Researcher: The target is an IS110 family transposase from Rhodococcus, possibly just one domain of it.

Target sequence: MVENVWVGIDIGRHAHHAAAVDDSGAVLWSRRIRNDQAEIERLLERVADVESVVWAIDMTAPESSLLRGVLHSHHQQVRYVPGRAVHSMTGAFAGEGKTDARDAVVIAQTARLRSDLARVSIPDDVAIALEGL

Starting minibinder: GKKYILTYERDRDYDGDLVSSLTLFQITENGKLKVVESGEVKTNEDFLNLLKKIRIKYGLSKEKIEEFIYLVYKKNQ

Predicted complex (target, then binder):
Amino acid sequence: MVENVWVGIDIGRHAHHAAAVDDSGAVLWSRRIRNDQAEIERLLERVADVESVVWAIDMTAPESSLLRGVLHSHHQQVRYVPGRAVHSMTGAFAGEGKTDARDAVVIAQTARLRSDLARVSIPDDVAIALEGL
Amino acid sequence: GKKYILTYERDRDYDGDLVSSLTLFQITENGKLKVVESGEVKTNEDFLNLLKKIRIKYGLSKEKIEEFIYLVYKKNQ
């Protein structure tokens, strides 16, 4: 039974790489997803039976906006892992692979091990609905 | 016409610095969201220039864009 899972996501323009770790730091799964709502929702399904999930992302800039919106709409907790923290932690973990997959694991491990990471909430952003061509 | 959501948010970049960003979502016929434009905006000039390009490219109402600008300025007071 897995009570706690940290999902680290390496943010990309067209795709993200997500990796999940448990309390012991063991990698439960790792996968690449396209940056679209259906793929993100399928990622949520992979953790649907987990009691406590913390999502961790390495940027809150525009490339992550869809991911953040979908996670928020599903009541998920998201943490921000600064790039300098990812870089500092990369040498601490074994498990070399493709850079995106490795970075996703490092993000997840960082979120598991640190308690001082900033929470990413839906900000008081400005949004407006419009029609166009 | 097509339906969109335009957003402005304060974000943290890779280095942890606060930056502002604009994102334009299209609402597809299935009700799902698709990002069609995005960008960091560092200055007011960047903000206005990017909005103008988005407005023209997607045929968005000038009046709605002006309303959006007012709301962003009010938020950033």

Where does the binder sit?

Modeller: Its first strand pairs with the target's strand running from Asp124 to Gly132, and its sheet faces the region around the target's Pro62, Ser65 and Arg68. All structures and outcomes here are computed, not measured.

Researcher: Does the binder bind better with isoleucine in place of its Val19?

Modeller: No, predicted binding is about the same. Valine, in the second strand, has no steady target contact. The longer isoleucine reaches the target's Ala61, apparently to little effect, so valine stays.

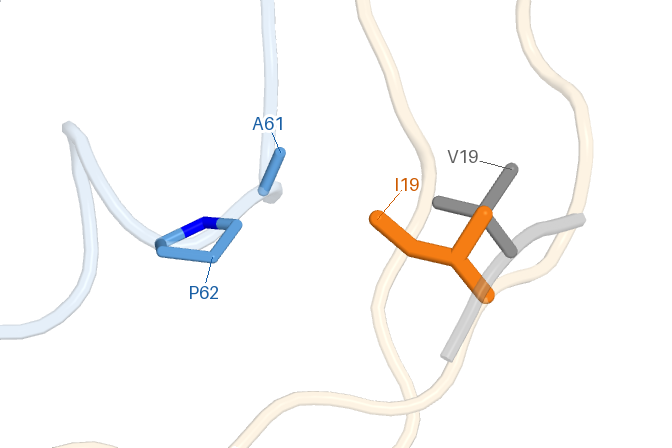
Isoleucine in place of Val19 near the target's Ala61 and Pro62, with the old side chain gray, the new one orange and target residues blue. The close-ups each come from a single predicted structure, whose polar contacts are dashed; the discussion ignores those that don't recur across predictions.

Researcher: What consequence does glutamate in place of Lys52 have?

Modeller: Essentially none is predicted. Neither residue at this first-helix position makes steady target contact, which probably explains why reversing the charge matters so little.

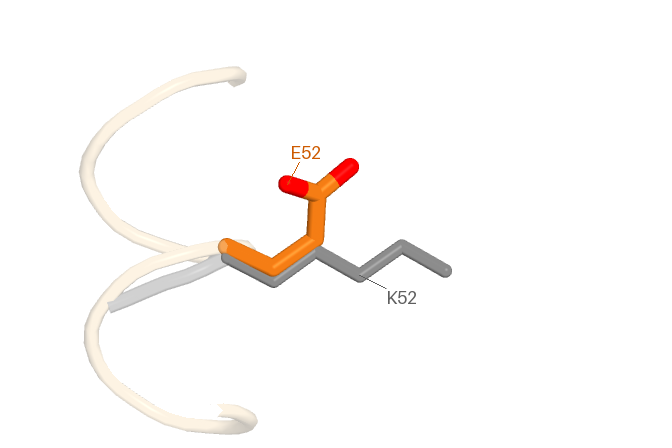
Glutamate in place of Lys52, with no target residue close enough to draw.

Researcher: Would you expect lysine in place of Thr7 to loosen the hold?

Modeller: No, it tightens the predicted hold greatly. Threonine, in the first strand, only rests against the target's Ala127. Lysine keeps that contact, hydrogen-bonds to the target's Ser65 and forms a salt bridge with its Asp125. A long, positive side chain seems well suited to that acidic neighbour. This becomes the working design.

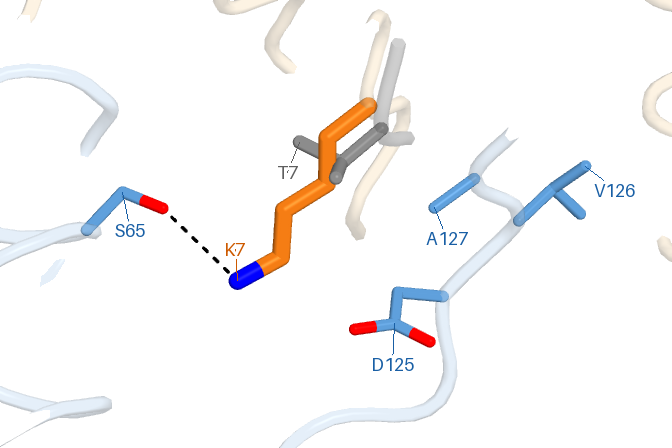
Lysine in place of Thr7, with the target's Ser65, Asp125 and Ala127.

Researcher: Is binding impaired by lysine in place of the neighbouring Leu6?

Modeller: Yes, severely in the prediction, and no reliable bound arrangement emerges. Leu6 pairs backbone to backbone with the target's Ile128. Adjacent strand residues point opposite ways, so this charge may land in nonpolar surroundings and unsettle the pairing.

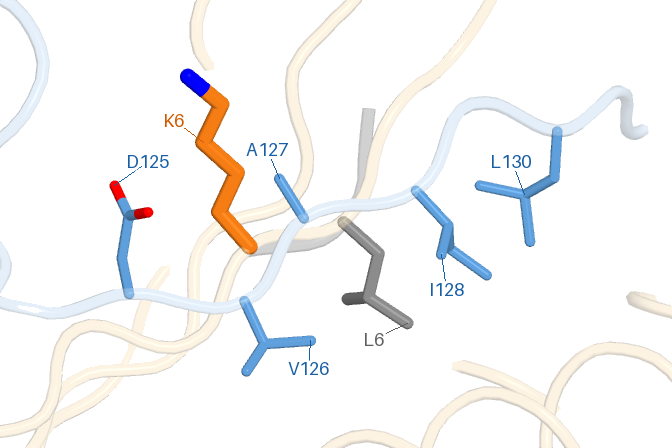
Lysine in place of Leu6, laid onto the earlier design's pose near the target's Ile128 and Leu130.

Researcher: Does isoleucine in place of Arg12 improve binding?

Modeller: No, it is predicted to be about the same. Arginine, late in the first strand, makes backbone hydrogen bonds with the target's Thr60 and Ala61, while isoleucine only grazes Thr60. Those bonds appear dispensable, though arginine stays.

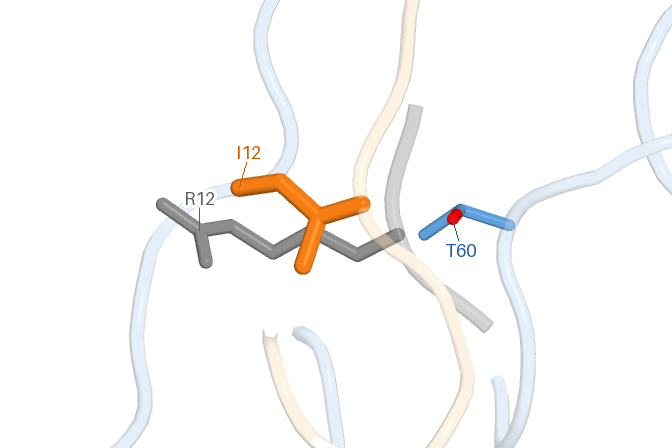
Isoleucine in place of Arg12, beside the target's Thr60.

Researcher: What follows from glutamine in place of Phe68 together with arginine in place of Leu71?

Modeller: Predicted binding becomes weaker. In the second helix, Phe68 covers the target's Val126 and Ile128, and Leu71 also meets Val126. Glutamine retains only Ile128, and arginine has no steady contact. Polar side chains probably cover this greasy patch poorly, though neither substitution can be blamed alone.

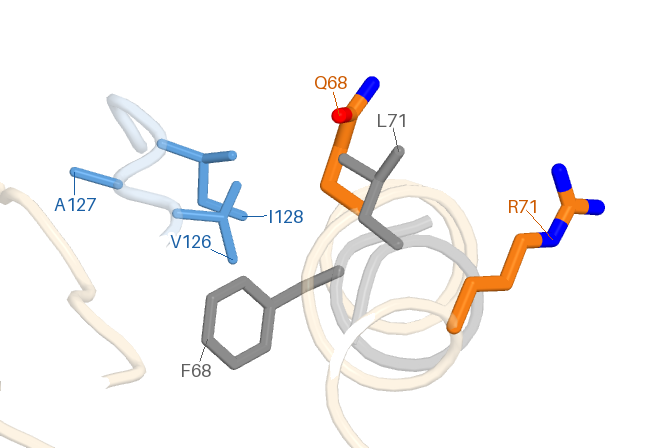
Glutamine and arginine in place of Phe68 and Leu71, near the target's Val126 and Ile128.

Researcher: Would methionine in place of Leu71 loosen the hold?

Modeller: No, the modelled hold is about unchanged. Methionine lies against the target's Val126 as leucine does, suggesting that either nonpolar side chain serves. Leucine is kept.

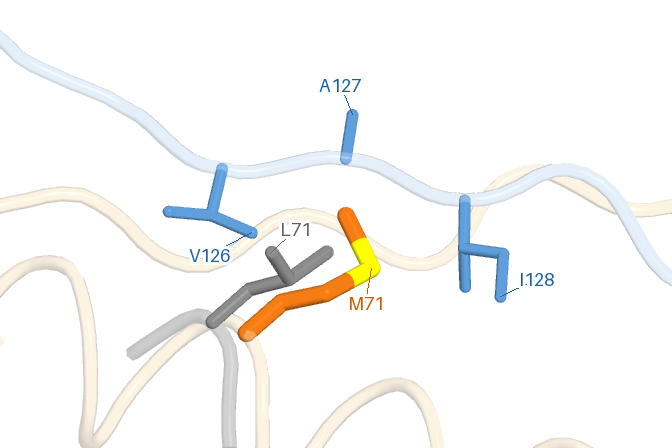
Methionine in place of Leu71, near the target's Val126 and Ile128.

Researcher: Is binding impaired by histidines in place of both Glu9 and Lys34?

Modeller: Yes, predicted binding is heavily impaired. Glu9, in the first strand, forms a salt bridge with the target's Arg68 and a hydrogen bond with its Ser65. Histidine keeps the hydrogen bond but loses the bridge. In the third strand, His34 settles against the target's Asp36, which lysine only brushes. The lost bridge is a plausible cause, but this step doesn't isolate it.

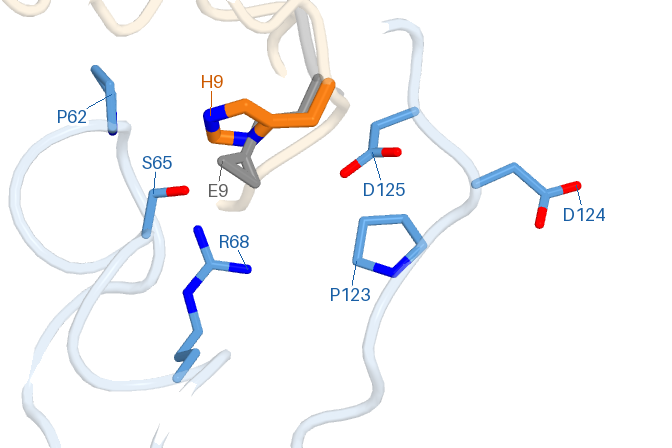
Histidine in place of Glu9, with the target's Ser65, Arg68 and Asp125.

Researcher: Does the binder do better with histidine in place of Lys2?

Modeller: No, about the same is predicted. Both pair with the target's Gly132 through the backbone, which needs no particular side chain. Histidine's added contact with the target's Leu133 brings no evident benefit.

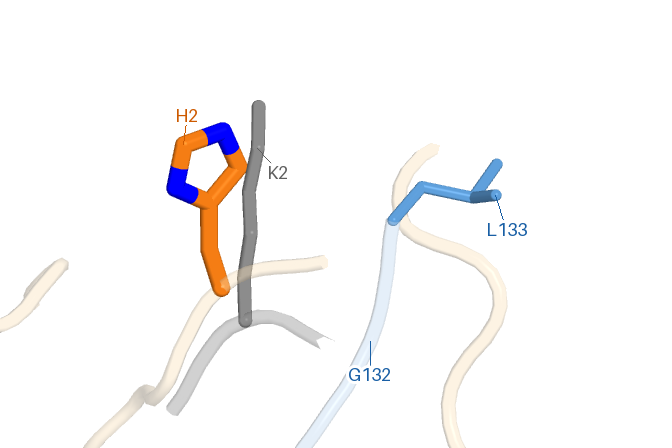
Histidine in place of Lys2, beside the target's Gly132 and Leu133.

Researcher: What does leucine in place of Lys7 do?

Modeller: It weakens predicted binding. Leucine still touches the target's Asp125, but has neither the salt bridge to it nor the contacts with Ser65 and Ala127. Since threonine also does worse than lysine, the charged tip probably matters here.

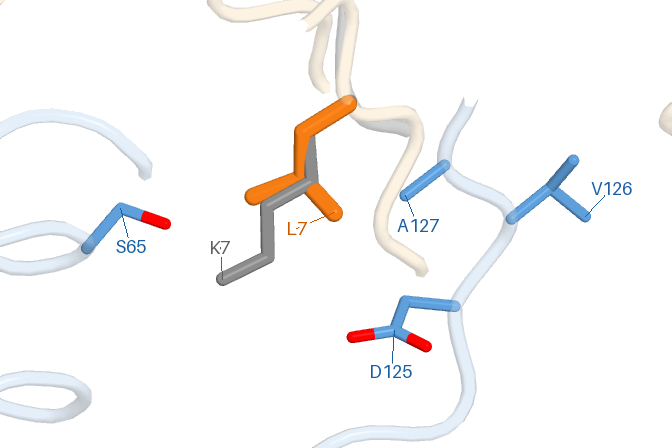
Leucine in place of Lys7, with the target's Ser65, Asp125 and Ala127.

Researcher: Would you expect glutamine in place of Glu9 to loosen the hold?

Modeller: Yes, the computed hold loosens. Glutamine has nearly the same shape and keeps the contacts with the target's Ser65, Pro123 and Asp125, but the salt bridge to Arg68 disappears. That points to the negative charge as the useful feature.

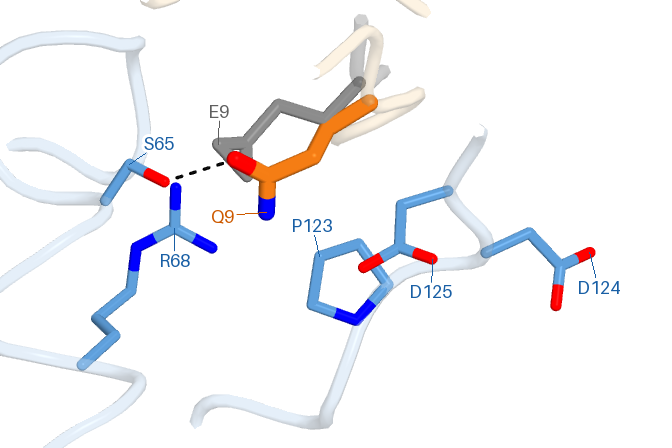
Glutamine in place of Glu9, with the target's Ser65, Arg68 and Pro123.

Researcher: Is binding impaired by phenylalanine in place of Lys7 plus tryptophan in place of Tyr8?

Modeller: Yes, drastically in the prediction, which leaves the binder's placement uncertain. Phenylalanine cannot reproduce lysine's salt bridge to the target's Asp125, and tryptophan might crowd the spot where Tyr8 pairs with the target's Val126. Their shares can't be separated.

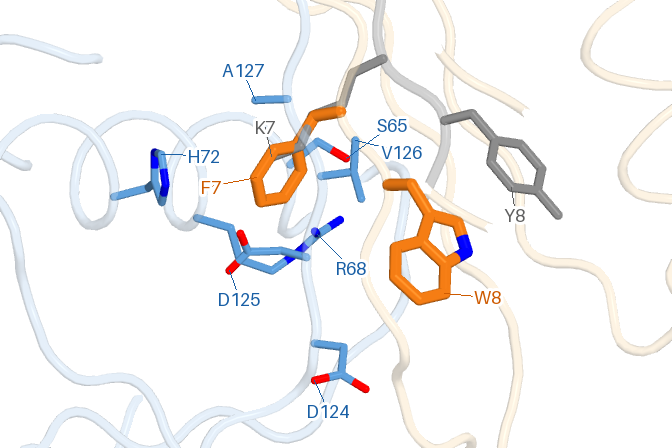
Phenylalanine and tryptophan in place of Lys7 and Tyr8, near the target's Ser65, Asp125 and Val126.

Researcher: Is binding better with serine in place of Glu9?

Modeller: No, it is predicted to be far worse. Serine loses the bonds to the target's Arg68 and Ser65, and only skims Pro123 through Asp125. Given glutamine's smaller setback, reach seems to matter as well as charge.

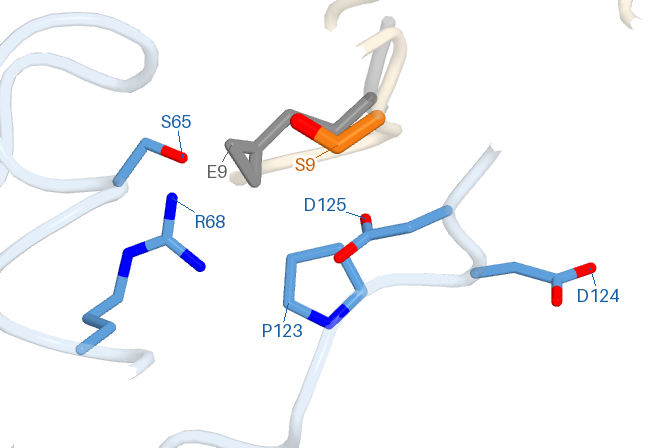
Serine in place of Glu9, with the target's Ser65, Arg68 and Asp125.

Researcher: What consequence do leucine in place of Tyr8 and lysine in place of Gly39 have?

Modeller: Modelled binding becomes weaker. Leucine preserves the backbone pairing with the target's Val126, although the binder's Leu71 loses contact with that residue. Gly39, in the third strand, lightly touches the target's Pro62, whereas lysine brings a positive charge near its Arg13. Repulsion, altered packing or both could be responsible.

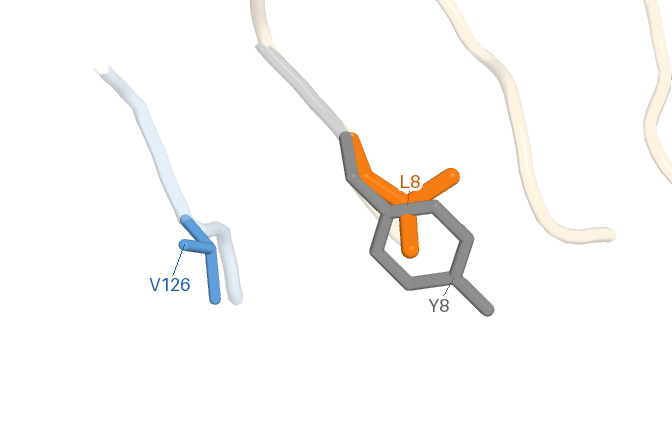
Leucine in place of Tyr8, beside the target's Val126.

Researcher: Would phenylalanine in place of Ser21, with tyrosine in place of Glu40, loosen the hold?

Modeller: No, the expected hold is about unchanged. Ser21, in the second strand, rests on the target's Pro62, which Glu40 in the third scarcely meets. Both rings cover Ala61 and Pro62, and phenylalanine reaches Arg68. However, the binder's Lys7 loses its bond to the target's Ser65, perhaps offsetting the extra packing. Neither is kept.

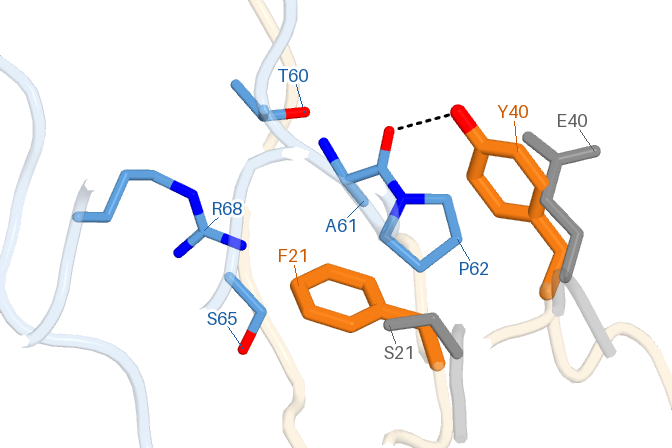
Phenylalanine and tyrosine in place of Ser21 and Glu40, near the target's Ala61, Pro62 and Arg68.

Researcher: Is binding impaired by threonine in place of Val35?

Modeller: Not at all; predicted binding is enhanced. Valine, in the third strand, leans on the target's Asn35 and Leu66. Threonine has a similar shape but carries a hydroxyl, and it hydrogen-bonds to Asn35 through both side chain and backbone. That polar match likely explains the gain, and Thr35 joins the working design.

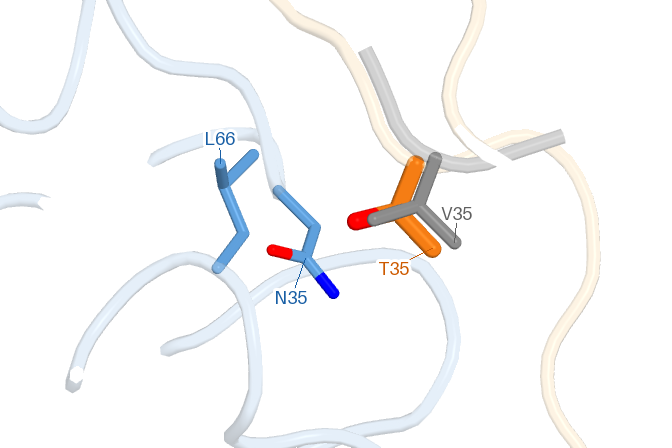
Threonine in place of Val35, with the target's Asn35 and Leu66.

Researcher: Does the binder bind better with lysine in place of Leu6 and aspartate in place of Glu37?

Modeller: No, the prediction is far worse, without a dependable bound structure. Glu37, in the third strand, has no steady target contact, while Leu6 pairs with the target's Ile128. Lys6 alone has the same effect earlier, making it the likely cause.

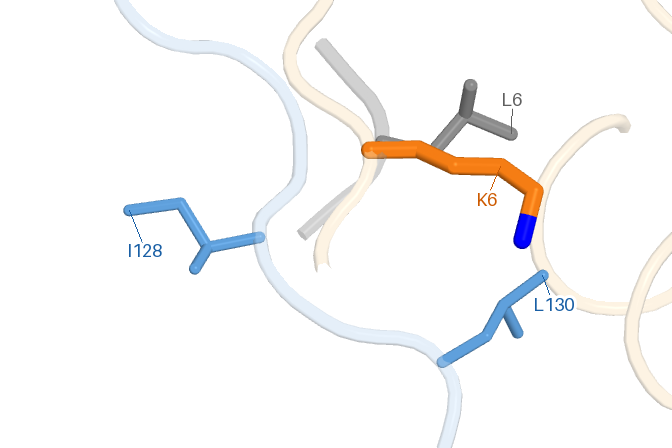
Lysine in place of Leu6, near the target's Ile128 and Leu130.

Researcher: What comes of tyrosine in place of Lys32 and leucine in place of Ser38?

Modeller: Predicted binding becomes stronger. Both sit in the third strand. Tyrosine gives up lysine's salt bridge to the target's Glu41 but lies against Gln37, Ala38 and Glu41. Leucine retains serine's backbone bond to the target's Arg13 and extends the packing from Pro62 to Arg13 and Glu63. The binder's Arg10 also gains a salt bridge to the target's Asp124. Broader coverage may help, though neither substitution earns the credit alone. Both enter the working design.

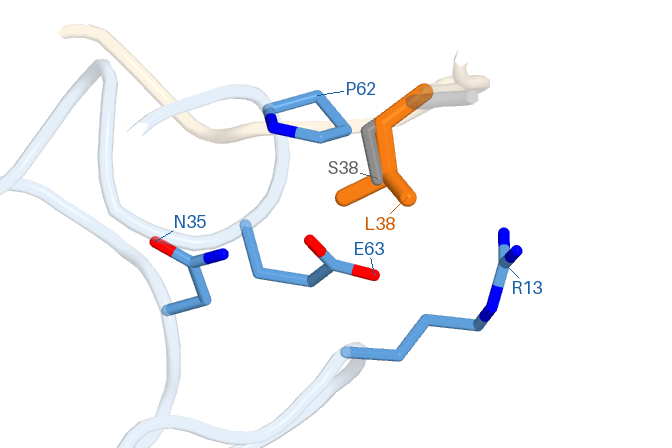
Leucine in place of Ser38, with the target's Arg13, Pro62 and Glu63.

Researcher: Would glutamate in place of Lys52, with phenylalanine in place of Tyr58, loosen the hold?

Modeller: No, the predicted hold stays about the same. Position 52 again has no steady contact. Tyr58, in the first helix, makes a backbone bond with the target's Leu133, which phenylalanine only brushes. The binder's Arg10 also loses its bridge, so neither contact seems essential. The working design stands.

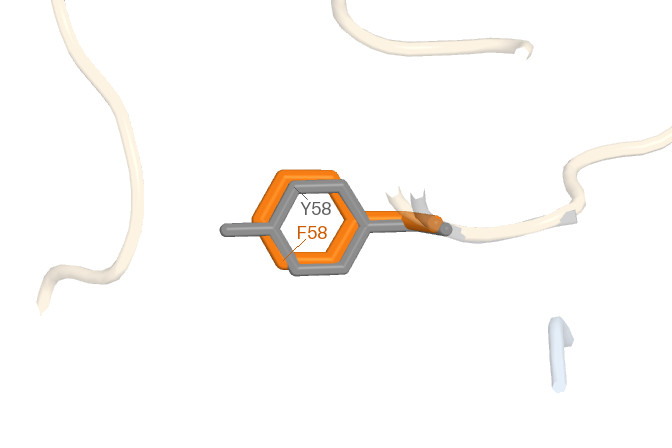
Phenylalanine in place of Tyr58, with no target residue close enough to draw.

Researcher: Which design is best overall?

Modeller: The one carrying Lys7, Tyr32, Thr35 and Leu38. Its interface is confidently modelled, and its predicted binding is far better than at the start.

Final sequence: GKKYILKYERDRDYDGDLVSSLTLFQITENGYLKTVELGEVKTNEDFLNLLKKIRIKYGLSKEKIEEFIYLVYKKNQ

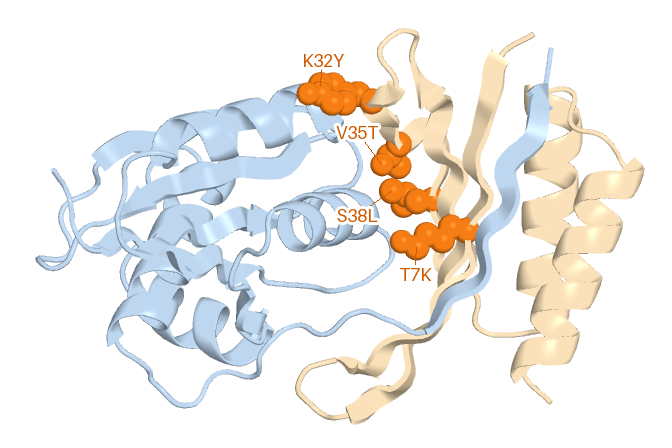
The final complex, with the target pale blue, the binder pale orange and side chains differing from the start as orange spheres.

Researcher: What does this target want from a binder?

Modeller: The predictions favor a first strand paired along the target's Asp124 to Gly132, with leucine retained at binder position 6. That strand does best with lysine at 7 for the target's Asp125 and glutamate at 9 for its Arg68, both also reaching Ser65. They favor nonpolar side chains at binder positions 68 and 71 over the target's Val126 and Ile128, threonine at 35 against its Asn35, and, as a pair, tyrosine at 32 and leucine at 38.

They disfavor lysine at 6, uncharged replacements at 7 or 9, and making 68 and 71 polar together. Replacing Tyr8 also warrants caution, though it changes only alongside other substitutions. Extra contact alone, as at binder positions 19, 21 and 40, brings no predicted gain.